Researcher: The target is a putative addiction module antidote protein from Alphaproteobacteria: MTIELTRFDAATYLTQPEDQAQLLAAAVESGDPHIVAKAIGIVARAHGMTELARETGMKRQQLYRALGPDGNPTLETMLKVLPALGLRMRIEAAA

The starting design is a 94-residue minibinder: DEEEIEELARMNEMLRQIMKAIIRKLHEARRRLKEAEEAEEDGEEGDEEGEERRRLEEEIKDLLGRILVVDVLMDAIWAEFERLQEEEERRRRQ

Co-folded model of the target and the binder:
Amino acid sequence: MTIELTRFDAATYLTQPEDQAQLLAAAVESGDPHIVAKAIGIVARAHGMTELARETGMKRQQLYRALGPDGNPTLETMLKVLPALGLRMRIEAAA
Amino acid sequence: DEEEIEELARMNEMLRQIMKAIIRKLHEARRRLKEAEEAEEDGEEGDEEGEERRRLEEEIKDLLGRILVVDVLMDAIWAEFERLQEEEERRRRQ
Repeated sequence: MTIELTRFDAATYLTQPEDQAQLLAAAVESGDPHIVAKAIGIVARAHGMTELARETGMKRQQLYRALGPDGNPTLETMLKVLPALGLRMRIEAAA
Repeated sequence: DEEEIEELARMNEMLRQIMKAIIRKLHEARRRLKEAEEAEEDGEEGDEEGEERRRLEEEIKDLLGRILVVDVLMDAIWAEFERLQEEEERRRRQ
């Protein structure tokens, strides 16, 4: 008997810039770099991994590793990737 | 083993439905938030509208956090599915 699993990709549904920015903000609040990598990975897949690699000058394998389930993207990776995704990092004072 | 794969498939489908419900709620909350923001720009903000805007902002934050958690769980199910499929293929080759 053959069971078929369909892989769900949240990227299909999170295409609006406001949702993408707030997804990343939520991930950063978690304090877990793997959650941050997952959130960036969702946004990157919505953008297109091949296009992102071309725009950043990074190899696709490097991006998949950094943004995959066990990823811990470096600050350099984030600074290259976020602008290519149309996102800007802003630091605010804690209330 | 076949029973385990069937259980993973059922869990995956349940999580897919949960994710779809969360995304629907997210889009509705986002729509309502935009309406509240437009009313604020028109100078119509009252105490009740301010509370609704804050509630929507908190709801959106919560929904996005839930999306991340569900996505982690779905990745775990997929990884276990692949592991079991490799085991089953090895058995069939013997």

Where do they meet?

Modeller: Two binder helices lie against the target's N-terminal loop, including Ile3, Leu5 and Phe8, and a largely helical surface running from Ala10 to Ile42. All structures and binding effects here come from computation, not experiment.

Researcher: With the starting design as the reference, what does F81M in helix 2 do?

Modeller: It is predicted to be tolerated, with no gain, so the reference stays. Methionine rests against target Leu5 as phenylalanine does. Nearby, binder Trp78 picks up target Thr6, while binder Asn12 loses touch with Leu5.

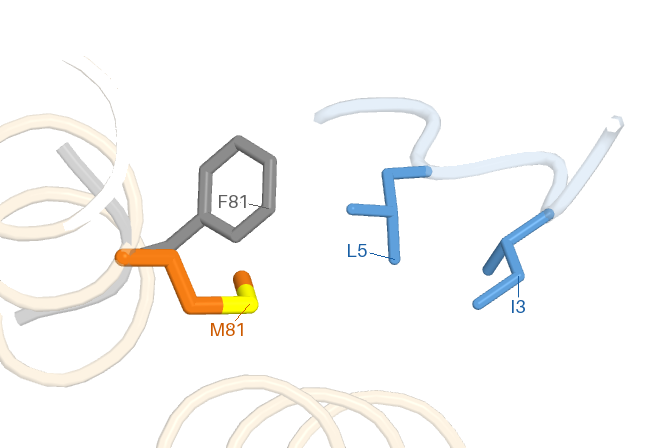
F81M beside target Ile3 and Leu5, with the old side chain gray, the new one orange and target residues blue. Here and below, any dashes link polar atoms that lie close in one sampled model; the text follows the consensus of the predictions, so the two can differ.

Researcher: And L68K, on the same helix?

Modeller: This substitution is expected to hurt badly. Binder Leu68 nestles among target Leu23, Ala26, Ala27, Ile35 and Ala39. With lysine, no reliable binding arrangement emerges, probably because burying a charge in that nonpolar patch is costly.

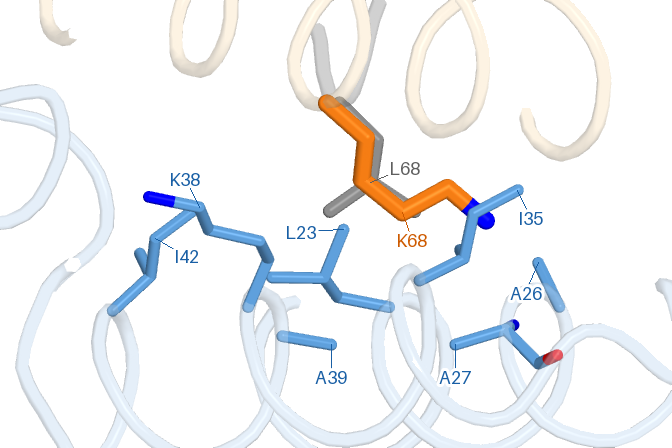
L68K among target Leu23, Ala26, Ala27, Ile35 and Ala39.

Researcher: What about F81L?

Modeller: It scores level with the reference and is not kept. Leucine also reaches target Leu5, with the same neighbouring shifts as methionine. In this background, a nonpolar side chain seems sufficient without a ring.

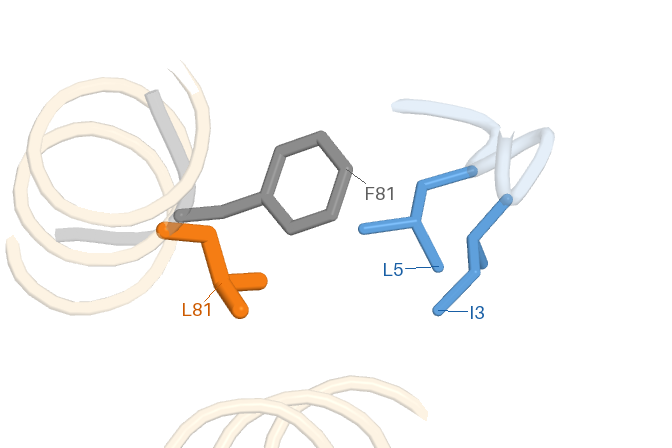
F81L near target Ile3 and Leu5.

Researcher: How does L64K in helix 2 fare?

Modeller: The modelled interface deteriorates sharply. Binder Leu64 lies against target Gln22 and Leu23, whereas the lysine candidate cannot be placed with confidence. Despite nearby target acids, this spot appears to need nonpolar packing.

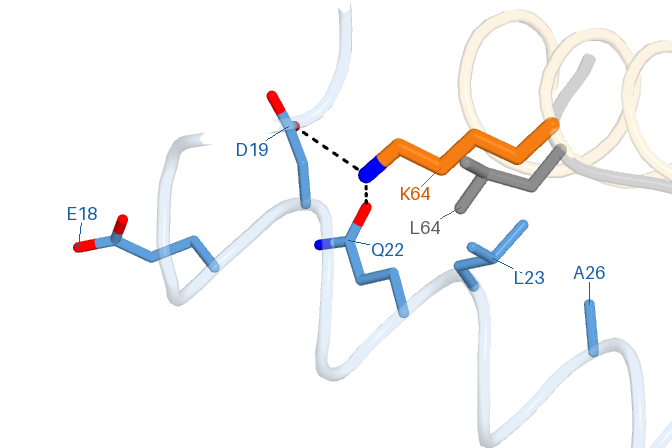
L64K with target Glu18, Asp19, Gln22 and Leu23.

Researcher: What happens with R30I in helix 1?

Modeller: It is predicted to be severely damaging. Binder Arg30 touches target Glu18, forms a salt bridge with Asp19 and hydrogen-bonds to Gln22. Isoleucine can make neither polar interaction, which may explain why the binder's placement becomes uncertain.

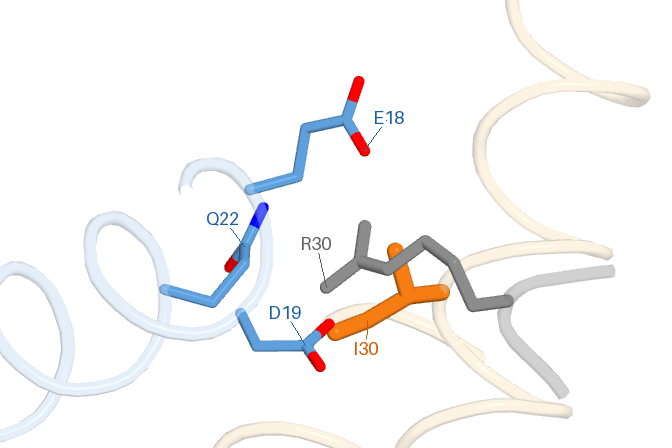
R30I facing target Glu18, Asp19 and Gln22.

Researcher: And A9L+K61A, one on each helix?

Modeller: The pair scores below the reference. Binder Leu9 contacts target Ile3 and Leu5, which alanine only grazes, and binder Asp75 gains target Pro69. However, binder Lys61's salt bridge to target Glu29 disappears. That loss or crowding by leucine could be responsible; the substitutions are not separated.

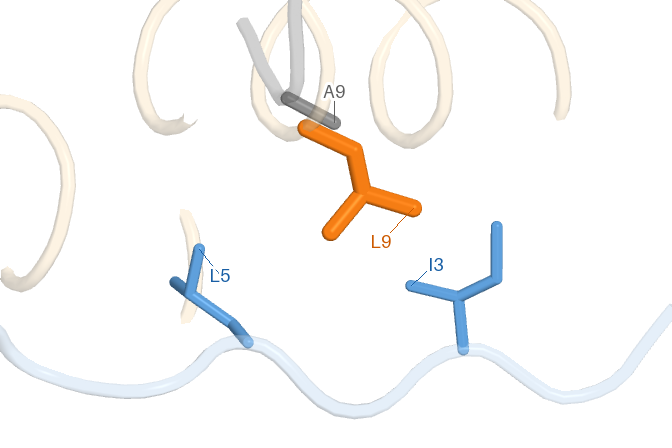
A9L beside target Ile3 and Leu5.

Researcher: What does L64M do?

Modeller: It is expected to enhance affinity, and this candidate becomes the reference. Methionine retains target Gln22 and Leu23 and also reaches Asp19. Its longer, flexible chain plausibly extends the packing without bringing lysine's charge.

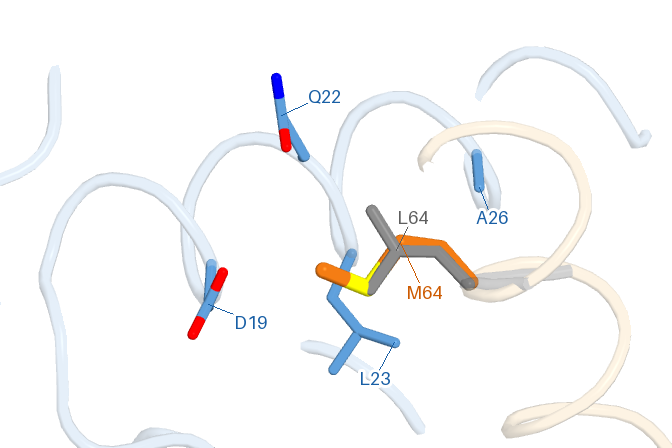
L64M with target Asp19, Gln22, Leu23 and Ala26.

Researcher: How about I23R in helix 1?

Modeller: That scores far below the new reference. Both side chains touch target Tyr13, so the contacts alone do not explain it. A charge may be poorly accommodated where isoleucine offers a compact nonpolar surface.

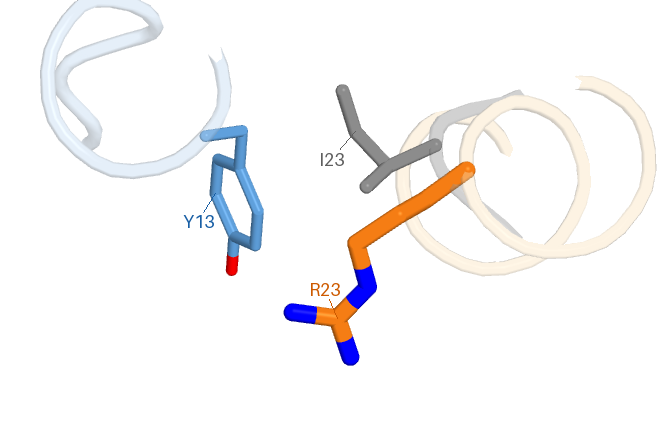
I23R next to target Tyr13.

Researcher: And V72E+D75E in helix 2?

Modeller: Together they are expected to reduce affinity. Binder Glu72 adds a salt bridge to target Lys38, and binder Ile23 gains target Phe8. Binder position 75 keeps its bridge to Lys38 but loses target Arg7. Clustering acids around one lysine may be unhelpful, though neither substitution can be blamed individually.

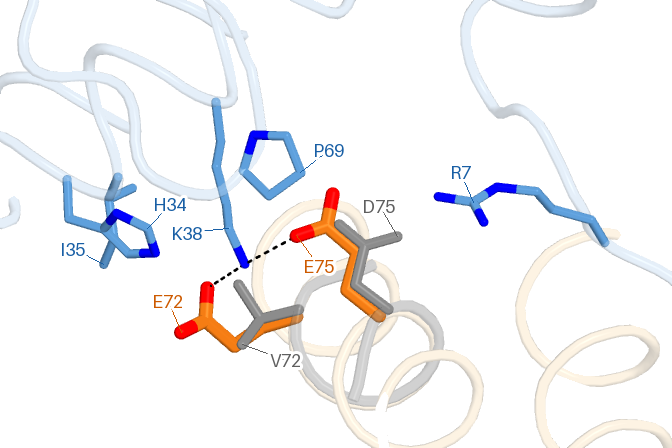
V72E+D75E with target Arg7, His34, Ile35, Lys38 and Pro69.

Researcher: What comes of E13R in helix 1?

Modeller: The charge reversal is predicted to be neutral, leaving the reference unchanged. Binder Glu13 has no consistent target partner here, and arginine merely brushes target Glu4. Binder Trp78 gains target Thr6 without evident benefit.

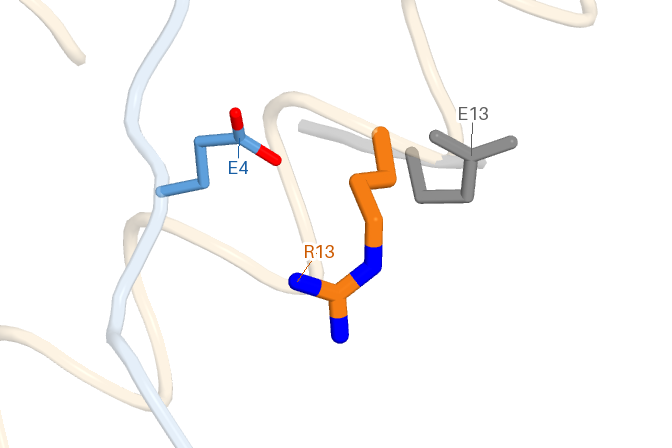
E13R near target Glu4.

Researcher: What about R16H+L68V, spanning both helices?

Modeller: This candidate is expected to hurt greatly. In the reference, binder Arg16 touches target Thr6, and binder Leu68 fills the patch around target Leu23 and Ile35. With both replaced, there is no dependable model of the complex. Valine may be too short, but histidine could contribute too.

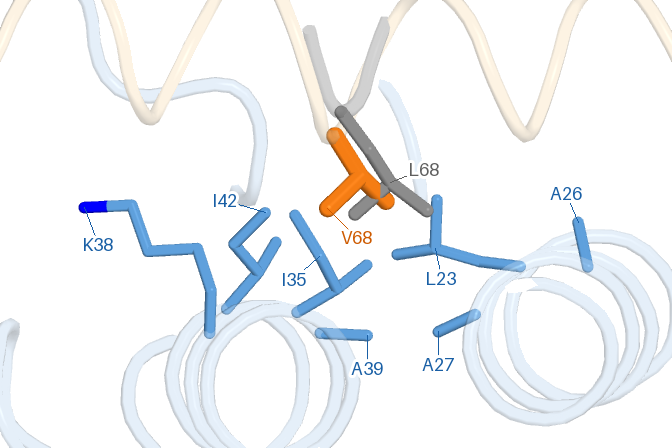
L68V among target Leu23, Ala26, Ala27, Ile35, Lys38 and Ala39.

Researcher: And N12F in helix 1?

Modeller: The modelled interface improves, so N12F joins L64M in the reference. Phenylalanine gives up asparagine's hydrogen bond to the target Thr6 backbone, keeps Leu5 and adds Phe8. Binder Arg16 now bonds to that backbone, and binder Ala9 and Glu13 settle against target Leu5. Better coverage of the loop's nonpolar side chains seems to outweigh a lost salt bridge between binder Asp75 and target Arg7.

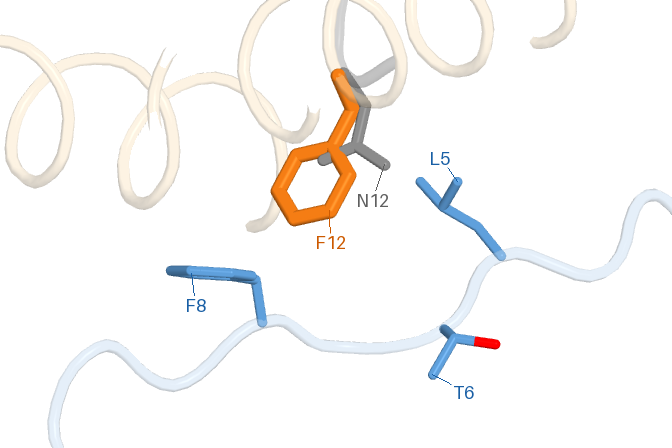
N12F with target Leu5, Thr6 and Phe8.

Researcher: How does L26I, further along that helix, compare?

Modeller: It scores about the same and is not adopted. Leucine only skims target Leu14 and Asp19, and isoleucine skims Asp19, so little appears to be at stake in this swap.

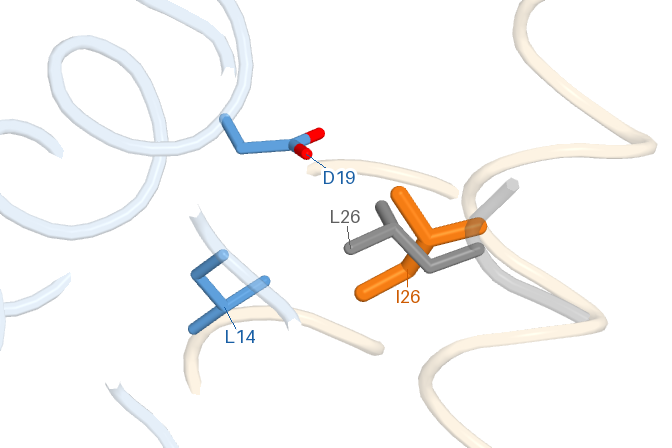
L26I near target Leu14 and Asp19.

Researcher: What does F81L do in this reference?

Modeller: Now it is predicted to be damaging. Binder Phe81 here contacts both target Ile3 and Leu5, while leucine hardly reaches Leu5. Binder Phe12 also loses target Phe8. The ring seems to matter more once the surrounding packing changes, so earlier tolerance need not carry over.

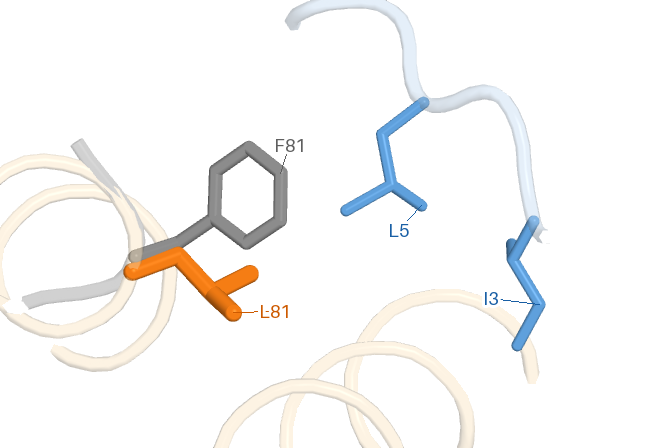
F81L beside target Ile3 and Leu5.

Researcher: And W78Y in helix 2?

Modeller: The modelled interface deteriorates. Tryptophan spans target Leu5, Thr6 and Arg7, but tyrosine misses Thr6. Binder Phe12 and Glu13 also lose target Phe8 and Leu5, respectively. The larger ring may help seat the whole loop.

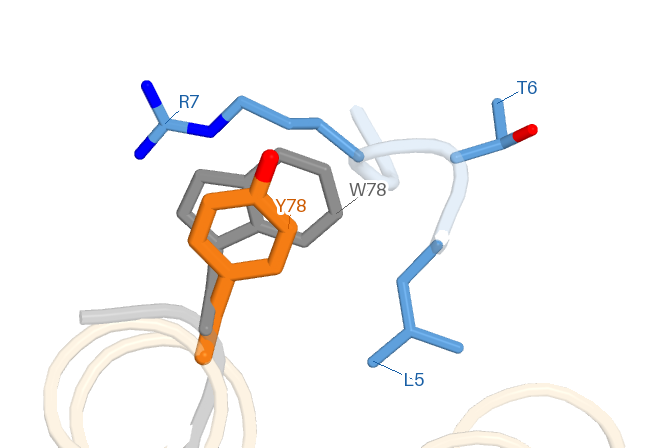
W78Y against target Leu5, Thr6 and Arg7.

Researcher: What is the effect of R16E?

Modeller: It is predicted to be tolerated, though the reference keeps arginine. Glutamate retains target Phe8 but gives up Thr6 packing and hydrogen bonds to the Thr6 and Arg7 backbone. Binder Asp75 regains its salt bridge with target Arg7, perhaps compensating.

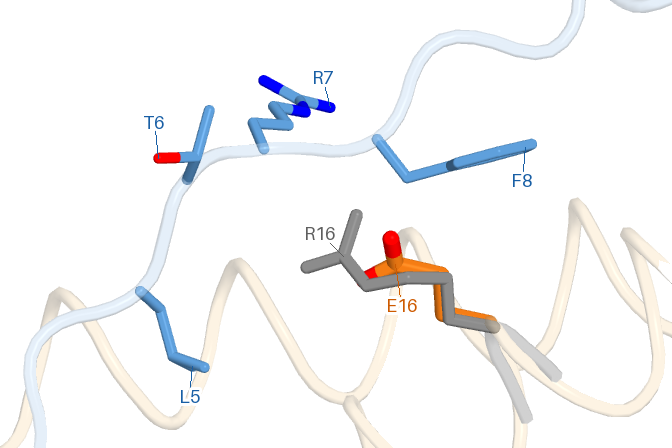
R16E alongside target Leu5, Thr6, Arg7 and Phe8.

Researcher: How about E6Y+M19Y, both in helix 1?

Modeller: The combination is expected to reduce affinity. Binder position 6 still touches target Ile3, and binder Tyr19 adds target Ala10 while keeping Phe8. Binder Glu13 loses target Leu5. These small shifts neither clearly explain the decline nor single out one tyrosine.

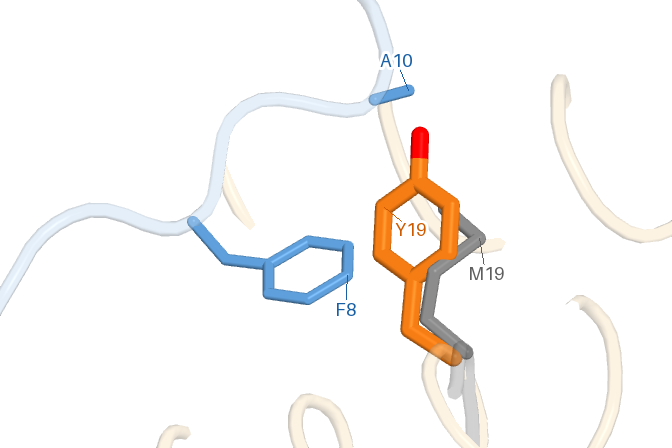
M19Y with target Phe8 and Ala10.

Researcher: And K20L+D62T, in helices 1 and 2?

Modeller: The pair is predicted to be advantageous and enters the reference. Binder Leu20 lies against target Phe8 and Tyr13, which lysine only brushes. Binder position 62 has no lasting target contact either way. Nonpolar packing against the two rings is the likelier explanation, although no candidate isolates it.

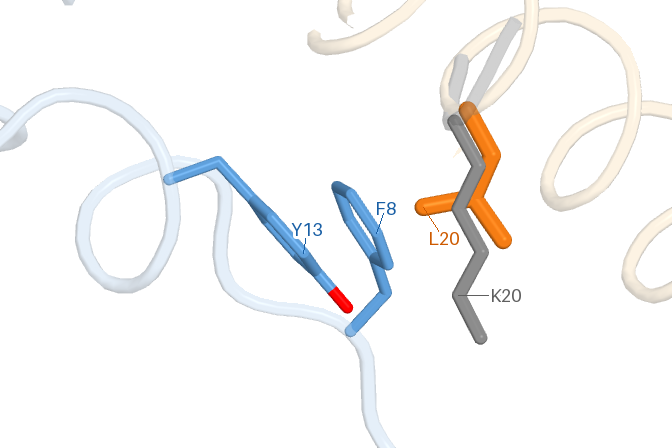
K20L beside target Phe8 and Tyr13.

Researcher: Which design comes out best overall?

Modeller: The one carrying N12F+K20L+D62T+L64M, which scores far above the start and has a confidently predicted interface: DEEEIEELARMFEMLRQIMLAIIRKLHEARRRLKEAEEAEEDGEEGDEEGEERRRLEEEIKTLMGRILVVDVLMDAIWAEFERLQEEEERRRRQ

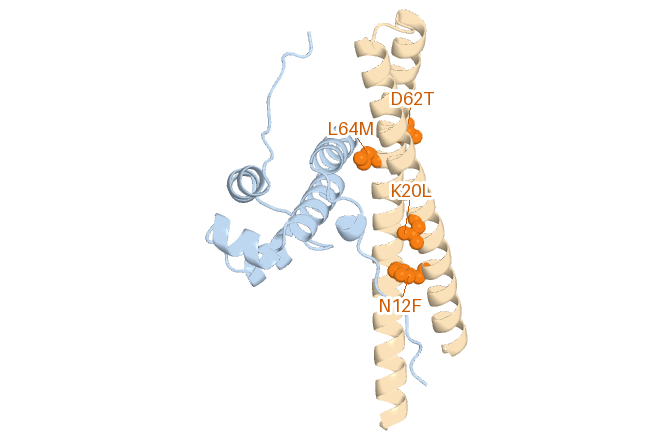
The final complex, with the target pale blue, the binder pale orange and side chains that differ from the start as orange spheres.

Researcher: What does this target want from a binder?

Modeller: Along the target's loop and Tyr13, the predictions favor broad nonpolar coverage: binder Phe12, Trp78 and Phe81 as large rings, with Ile23 and probably Leu20 as aliphatic partners. Against the target's helices, they favor binder Leu68 in the hydrophobic patch, methionine at 64, and Arg30 to engage target Asp19 and Gln22. Binder Asp71 and Asp75 remain paired with target Lys38, while binder positions 13, 16 and 26 each accept an alternative.

The predictions argue against positive charges at binder positions 23, 64 and 68, a nonpolar replacement for Arg30, and smaller side chains at 78 or 81 once Phe12 is present. They also caution against assuming that added contacts help, since the candidates with an extra acid at 72 or more bulk at 9 or 19, each paired with another substitution, all score lower.